# Reading a minibinder interface on a Sinomonas Hsp90 activator homologue

The starting design is a 63-residue minibinder that lays two helices and their connecting loop against its target, the Activator of Hsp90 ATPase homologue 1/2-like C-terminal domain-containing protein from Sinomonas. Nothing here is measured in a lab: every structure and every outcome is a computed prediction.

Target sequence: MEPLFSHGPRSESSQPAHEVPPAHTHRLSVPAPREIAYSAFVGDIHLWWPSNYTGFGSSTHVYVEDGIIGEESEVGDTQAWGRVTAEDPPSSVEFAWTLAWRADAPTRVRVDFQPNPSGTGDGTTVTFVHDGWAPGAEGREQYEKYSDWPAILGRYAAYFGVPAEAVETIK

Starting design: MKSLEREFKKAIWFEVIKYFKERGIDISKSDDYLKSAKEIYSELYYNFPEFKEIIKEILKKEK

Co-folded model of the target and the binder:
């Protein structure tokens, strides 16, 4: 998270160490059935995931395969971003998440795909949740680190021709 | 172990990235270029139906 501080953390901490941060929760509707919304999320992720949120940058291939979400460079170097911990296509996928953090302190990312309940008939409501923060101050740092999901999910929205502003932050 | 489908997606995507890079274009900096790259990828991926048949045969043999 770039806007945290210009000079790094100061010794003063005003936040209670025991308070658990909320989840990062985001929601959008896409004009496609669940199978297409699910497939775009896990199977076409390389087409929409922003390259500035990758380890290899503009020359990378992002994938979900064999229980791994990660990326591969043109020369075959890989970086794992996490593990698939549950999947129920086309309804949901869940990851133990380590991208941009140490591998032994994973967090939880879950994405749910439900038919739109109102008015549109053939759309999908996509609900994204990132939680599972580490105890104490580390969990607060994780929460602040991972605050750019609206920008990332805005690219997923744009994949369907949906404006990035349609990505709602819940709470 | 990488699947054949993942290898094809990767190969096509890197050819698209190379196409723009050879013309001085970084697709990560523009939604318009990224949209064009996606369209080119989709044309390439779907215009090679023999790759899809190869993938289907491989997947039928795996259990």
């Amino acid at each position: 998270m770039e806007p945290l501080f210009s000079h790094g953390p100061r010794s003063e901490s005003s936040q209670p160490a025991h308070e658990v941060p909320p989840a990062h929760t985001h929601r959008l509707s896409v004009p496609a059935p669940r199978e297409i919304a699910y497939s775009a999320f896990v199977g076409d992720i390389h087409l929409w995931w922003p390259s500035n949120y990758t380890g290899f940058g503009s020359s990378t291939h992002v994938y979900v395969e064999d229980g791994i979400i990660g990326e591969e460079s043109e020369v075959g170097d890989t970086q794992a971003w996490g593990r698939v911990t549950a999947e129920d296509p086309p309804s949901s996928v869940e990851f133990a998440w380590t991208l941009a953090w140490r591998a032994d302190a994973p967090t939880r990312v879950r994405v749910d795909f439900q038919p739109n309940p109102s008015g549109t008939g053939d759309g999908t409501t996509v609900t994204f949740v990132h939680d599972g923060w580490a105890p104490g101050a580390e969990g607060r740092e994780q929460y602040e680190k991972y605050s750019d999901w609206p920008a990332i999910l805005g690219r997923y929205a744009a994949y369907f021709g949906v404006p990035a502003e349609a990505v709602e932050t819940i709470k | 172990m990488k699947s054949l489908e993942r290898e094809f997606k990767k190969a096509i995507w890197f050819e698209v990235i190379k196409y723009f890079k050879e013309r001085g274009i970084d697709i990560s900096k523009s939604d318009d270029y990224l949209k064009s790259a996606k369209e080119i990828y989709s044309e390439l991926y779907y215009n090679f139906p023999e790759f899809k048949e190869i993938i289907k045969e491989i997947l039928k043999k795996e259990k």

In helix 1, the binder's K2, R6 and K10 form salt bridges with an acidic patch on the target's strands, while its W13 rests on target H46 and L47 and its F14 lies beside target H61. The loop reaches target S51, and helix 2 runs past target L47, R155 and Y159. All mutations are in the binder, and each mutant is built on the best design so far and compared with it.

## The two helices and their loop

The first mutation is L34M, in helix 2, where leucine packs against target R155. With it in place, the binder is predicted to bind better. Methionine keeps the same partner, so the contacts give no clear reason, though its flexible chain may fit more easily along the arginine. M34 is carried forward.

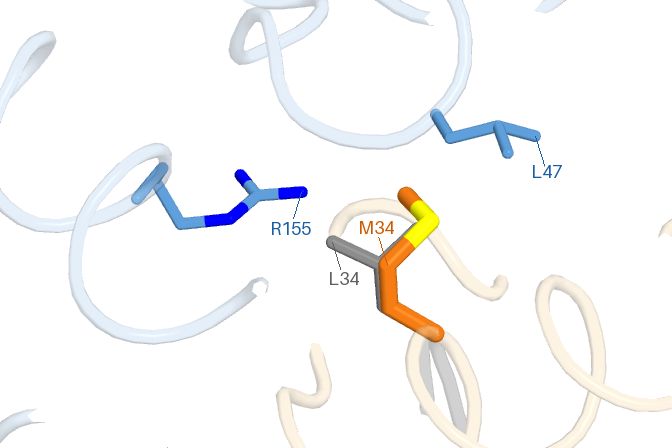
L34M beside target L47 and R155, with the old side chain gray, the new one orange and target residues blue, as in every close-up. Only one of the repeated predictions is pictured each time, with dashes for its possible hydrogen bonds; some don't hold up in repeat predictions, and the text doesn't count them.

R6M/K38F changes both helices. R6 packs on target Y63 and forms salt bridges with target E65 and E72, while K38 lies on target L47 and Y159 and hydrogen-bonds to the latter's backbone. The modelled complex is less stable. M6 touches target H61 and E65, and F38 keeps the lysine's packing, but the salt bridges and the hydrogen bond are gone. Either loss could be responsible, and both mutations are dropped.

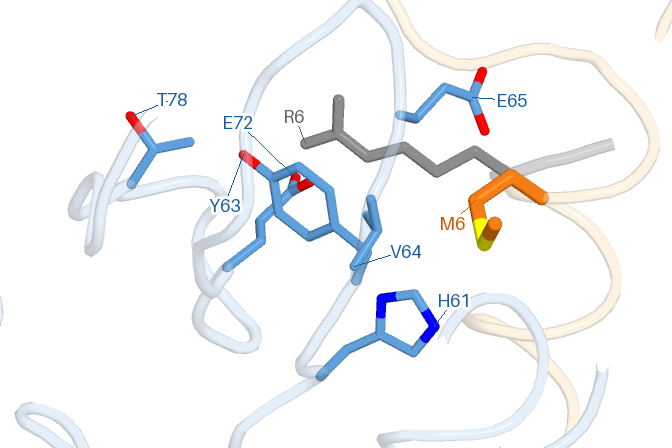
R6M among target H61, Y63, E65 and E72.

In S28E/Y41F, the loop serine being replaced hydrogen-bonds to target S51, and the helix 2 tyrosine packs on target H46 and L47, with a hydrogen bond to the histidine. This mutant is predicted to engage the target more tightly. E28 bonds to both the side chain and backbone of target S51 and adds a salt bridge to target R155, while F41 preserves the ring's packing. The new charge pair is an attractive explanation, but the mutations are not tested separately. Both are kept.

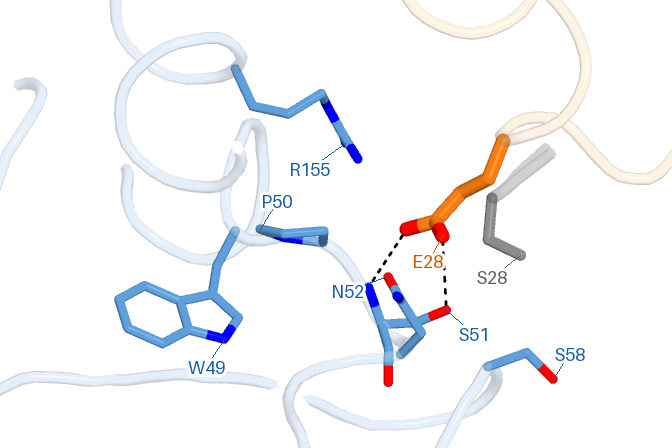
S28E with target P50, S51, S58 and R155.

## Helix 1 and the acidic strands

R6K/W13L alters the arginine that bridges target E65 and E72 and the tryptophan resting on target H46 and L47. Predicted binding strength is far lower. No reliable pose emerges, so there are no new contacts to read. Lysine offers fewer hydrogen bonds than arginine and leucine covers less surface than tryptophan, and either might matter. The pair is discarded.

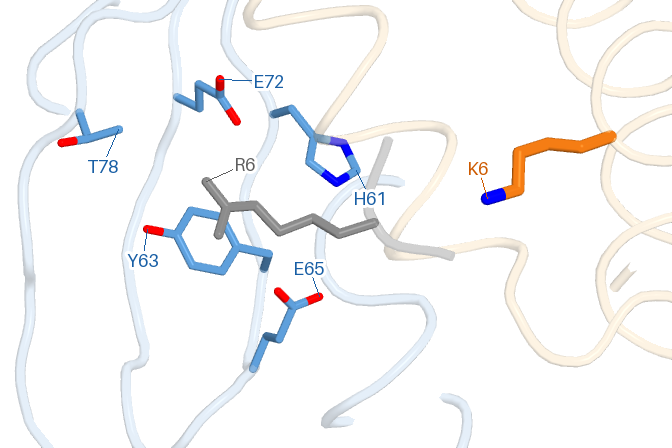
R6K near target Y63, E65 and E72, with the mutant laid onto the earlier design's pose.

K2F replaces a lysine that packs against target E72 and pairs with its charge. The computed verdict is a severely impaired binder. F2 only grazes target E65 and E72, the binder's R6 loses its bridge to target E65, and the binder's E7 sits near the like-charged target E72. A bulky ring here may unsettle the neighbouring charge pairs, and it is not kept.

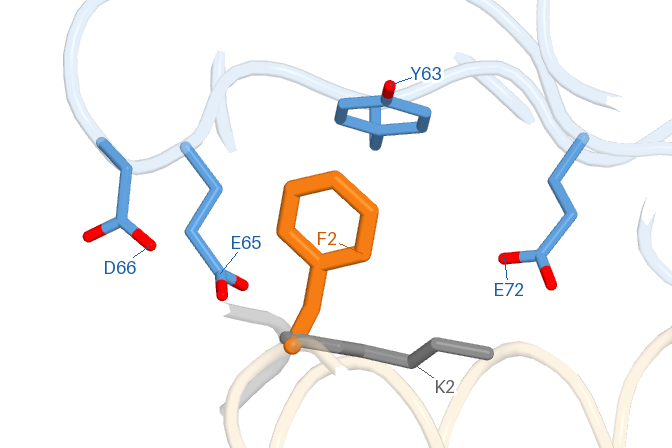
K2F near target Y63, E65, D66 and E72.

K2Y/R6M changes that lysine along with the arginine spanning target E65 and E72. Modelling suggests a large loss of affinity. Y2 hydrogen-bonds to target Y63, and both new residues pack on target Y63 and E65, but neither can form a salt bridge. Neutral packing seems a poor substitute on this acidic patch, and the pair is set aside.

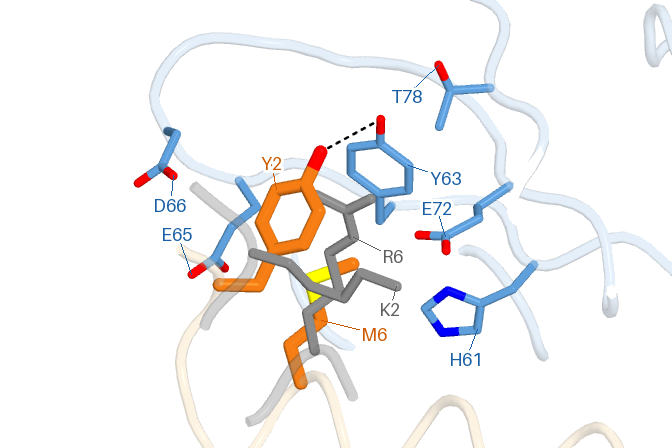
K2Y/R6M against target Y63, E65 and E72.

K10T shortens a lysine that lies on target H61, E72 and E74, forms a salt bridge with the middle one, and hydrogen-bonds to the backbone of target S73. The mutant is expected to bind worse. Threonine reaches only target H61, so this single mutation suggests that the position needs length and positive charge. K10 stays.

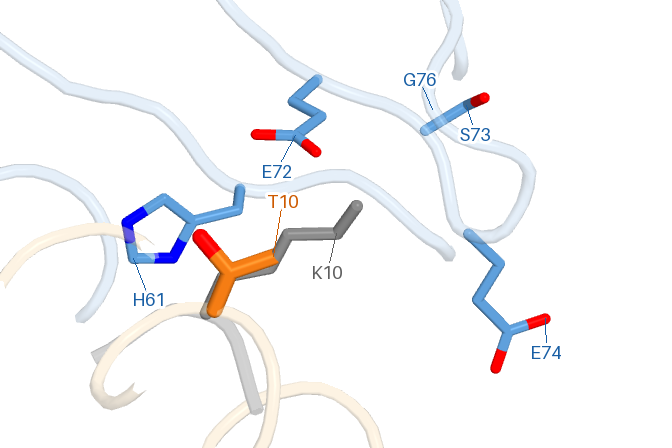
K10T with target H61, E72, S73 and E74.

K2P again removes the lysine paired with target E72. The predicted complex is about as stable as before. Proline, often tolerated in a helix's first turn, scarcely brushes target E65. The lysine's salt bridge therefore looks dispensable. The binder's E7 approaches target E72 here too, so the penalty for K2F more likely comes from the ring or the disturbed R6 bridge. With no gain, K2 remains.

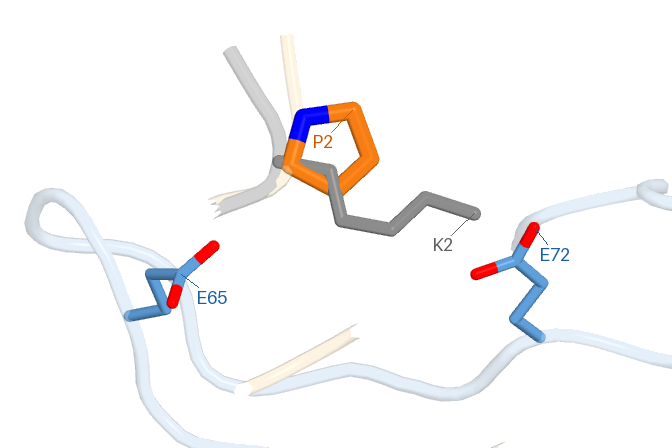
K2P near target E65 and E72.

## Position 42 and the charged contacts

S42H changes a helix 2 serine with no consistent target contact. The binder bearing it is predicted to engage more tightly. H42 hydrogen-bonds to target Y159, and the binder's W13 gains a bond to the backbone of target H46. Histidine probably spans a gap that serine cannot, and it is carried forward.

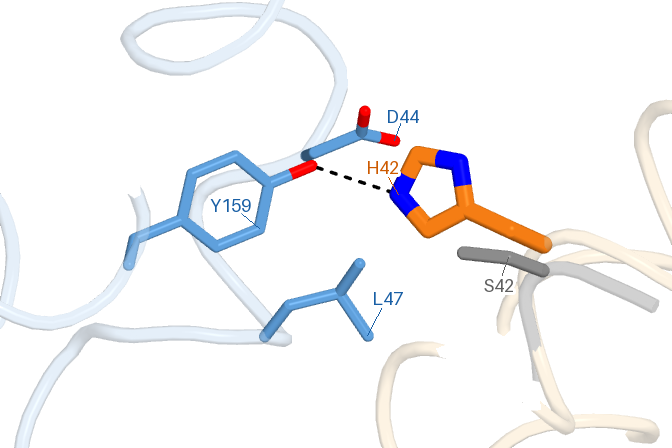
S42H with target D44, L47 and Y159.

R6I/K10R changes two residues that form salt bridges with target E72, R6 also pairing with target E65. Computed binding strength is lower. R10 keeps the lysine's contacts and adds a bond to the backbone of target E74, whereas I6 packs on target Y63 and E65 without any charge pairing. Suspicion falls on position 6, although the mutant cannot separate the two. Neither is retained.

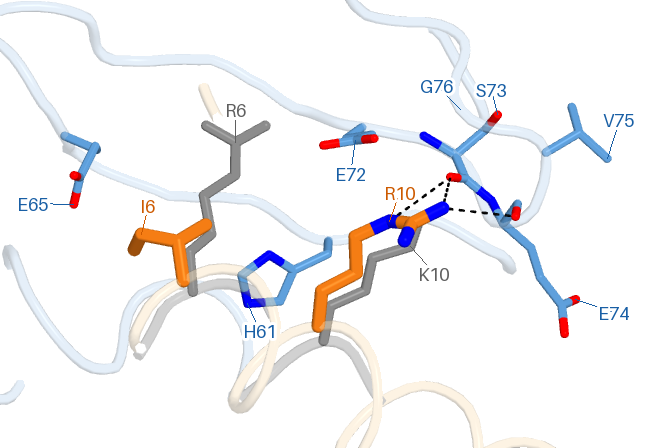
R6I/K10R beside target H61, E65, E72, S73 and E74.

K21R/E28R alters a helix 1 lysine that hardly reaches target S58 and S59, and the loop glutamate that holds target S51 and R155. The prediction is a much weaker binder. R21 gains a salt bridge to target E74, but R28 merely packs on target S51 and S58, without the glutamate's hydrogen bonds or salt bridge. Reversing the charge near target R155 is the likelier culprit, and both mutations are dropped.

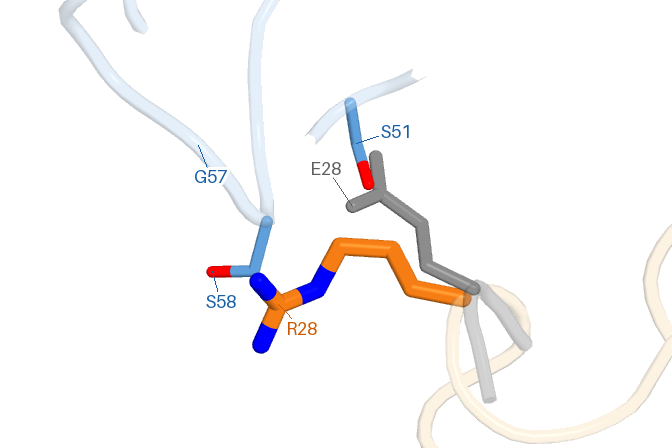
E28R near target S51, G57 and S58, with the old binder laid onto the new pose.

H42K replaces the histidine hydrogen-bonded to target Y159. In the model, the binder loses affinity. Lysine touches that tyrosine without bonding to it, and the binder's W13 loses its bond to the backbone of target H46. Reach alone seems insufficient, since histidine outperforms both serine and lysine. H42 stays.

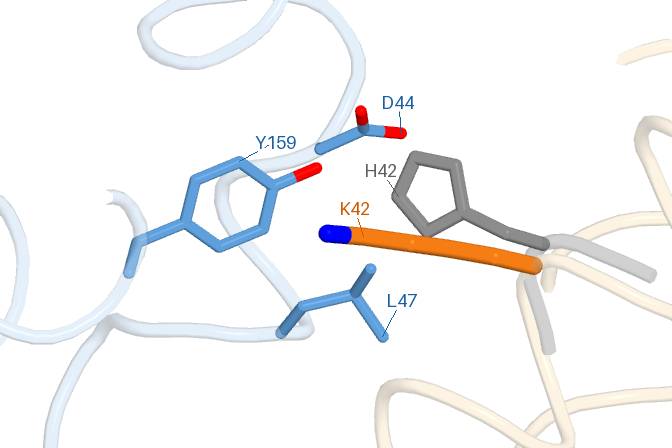
H42K with target D44, L47 and Y159.

## The loops and helix 2

E28Q/Y46H changes the glutamate bound to target S51 and R155, and a tyrosine in the loop after helix 2 that packs on and hydrogen-bonds to target D44. Binding is predicted to be worse. Q28 still contacts target S51 and bonds to the backbone of target T60, but has no salt bridge, and the binder's new histidine finds no steady partner. Either change could account for the decline, and neither is kept.

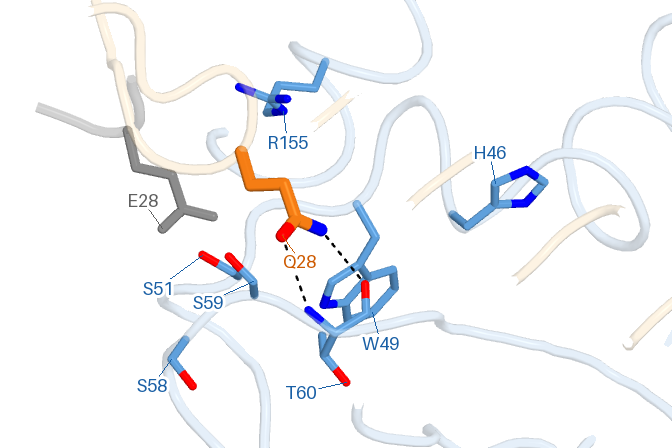
E28Q among target S51, S58, T60 and R155, with the old binder laid onto the new pose.

In K9R/F41M, the original lysine hydrogen-bonds to the backbone of target G43 and packs on target H46, while the phenylalanine covers target H46 and L47. The modelled complex is far less stable. R9 keeps the backbone bond and M41 still meets target L47, but neither packs on target H46, and the binder's Y46 lets go of target D44. Uncovering the target's histidine may be part of the cost. The pair is discarded.

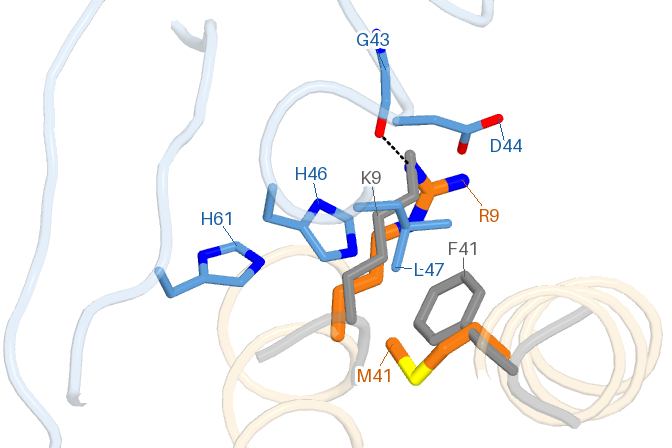
K9R/F41M around target G43, D44, H46 and L47.

M1V/E28P changes the first residue, which only skims target E65 and D66, and the glutamate bonded to target S51 and R155. This mutant is predicted to engage far less tightly. It yields no dependable pose, so any explanation is tentative, but proline cannot make the glutamate's polar contacts and may distort the loop. Both mutations are dropped.

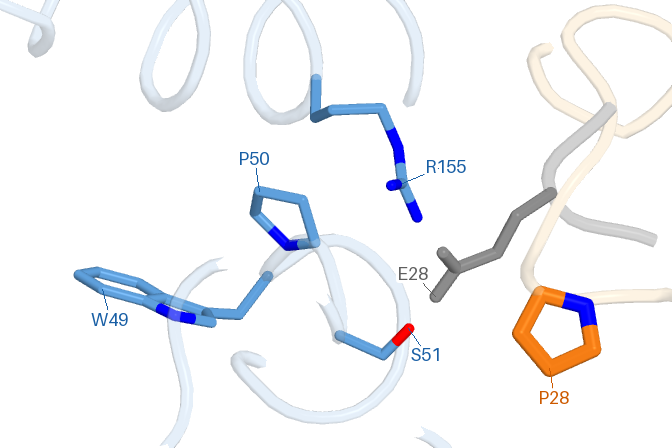
E28P near target P50, S51 and R155, with the mutant laid onto the earlier design's pose.

I25L/K35L changes one residue in the connecting loop and one in helix 2, neither in steady contact with the target. Predicted binding strength is higher. L25 stays out of the interface, while L35 packs on target Y159. Leucine against an aromatic ring is a plausible source of the gain, though an indirect effect of L25 cannot be excluded. Both are kept.

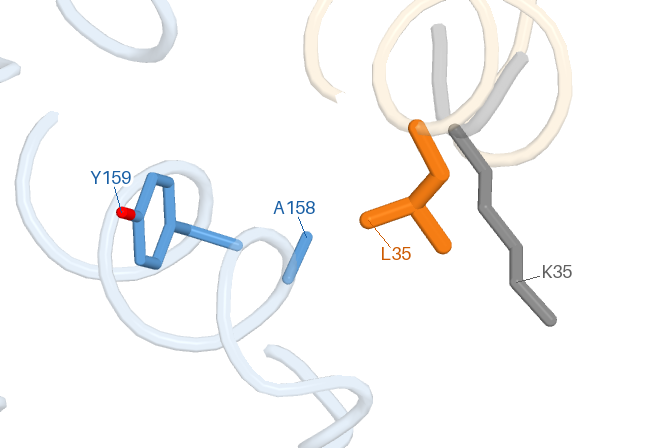
K35L beside target A158 and Y159.

## What this target wants

The best design overall carries I25L/S28E/L34M/K35L/Y41F/S42H. It has a confidently modelled interface and is predicted to bind far better than the starting design.

Final design: MKSLEREFKKAIWFEVIKYFKERGLDIEKSDDYMLSAKEIFHELYYNFPEFKEIIKEILKKEK

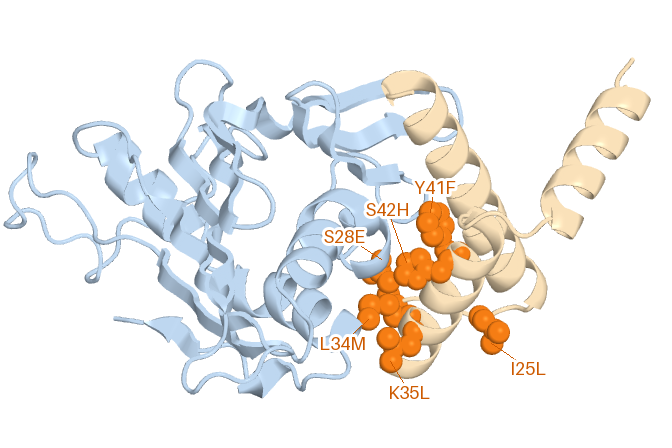
The whole final complex, with the target pale blue, the binder pale orange and side chains that differ from the start as orange spheres.

Along helix 1, the predictions favor long, positive side chains facing target E65 and E72: arginine at binder position 6 and lysine at 10. Position 2 can give up its charge, but aromatic rings there are best avoided. The binder's W13 and F41 cover target H46 and L47, and mutants that replace either with a non-aromatic residue fare badly, always alongside a second mutation.

In the loop, the predictions favor glutamate at binder position 28, hydrogen-bonded to target S51 and close to target R155, although their salt bridge is absent from the final model. Mutants carrying glutamine, arginine or proline there all fall behind, again with a second mutation present.

Along helix 2, they favor methionine at binder position 34 and leucine at 35, both packing on target Y159 in the final model, with K38 bonded to its backbone. Position 42 prefers histidine, whose hydrogen bond ends up on target D44. Overall, the predictions favor adding packing around target Y159 while keeping the polar anchors, and disfavor trading the salt bridges of the binder's R6 and K10 for neutral contact.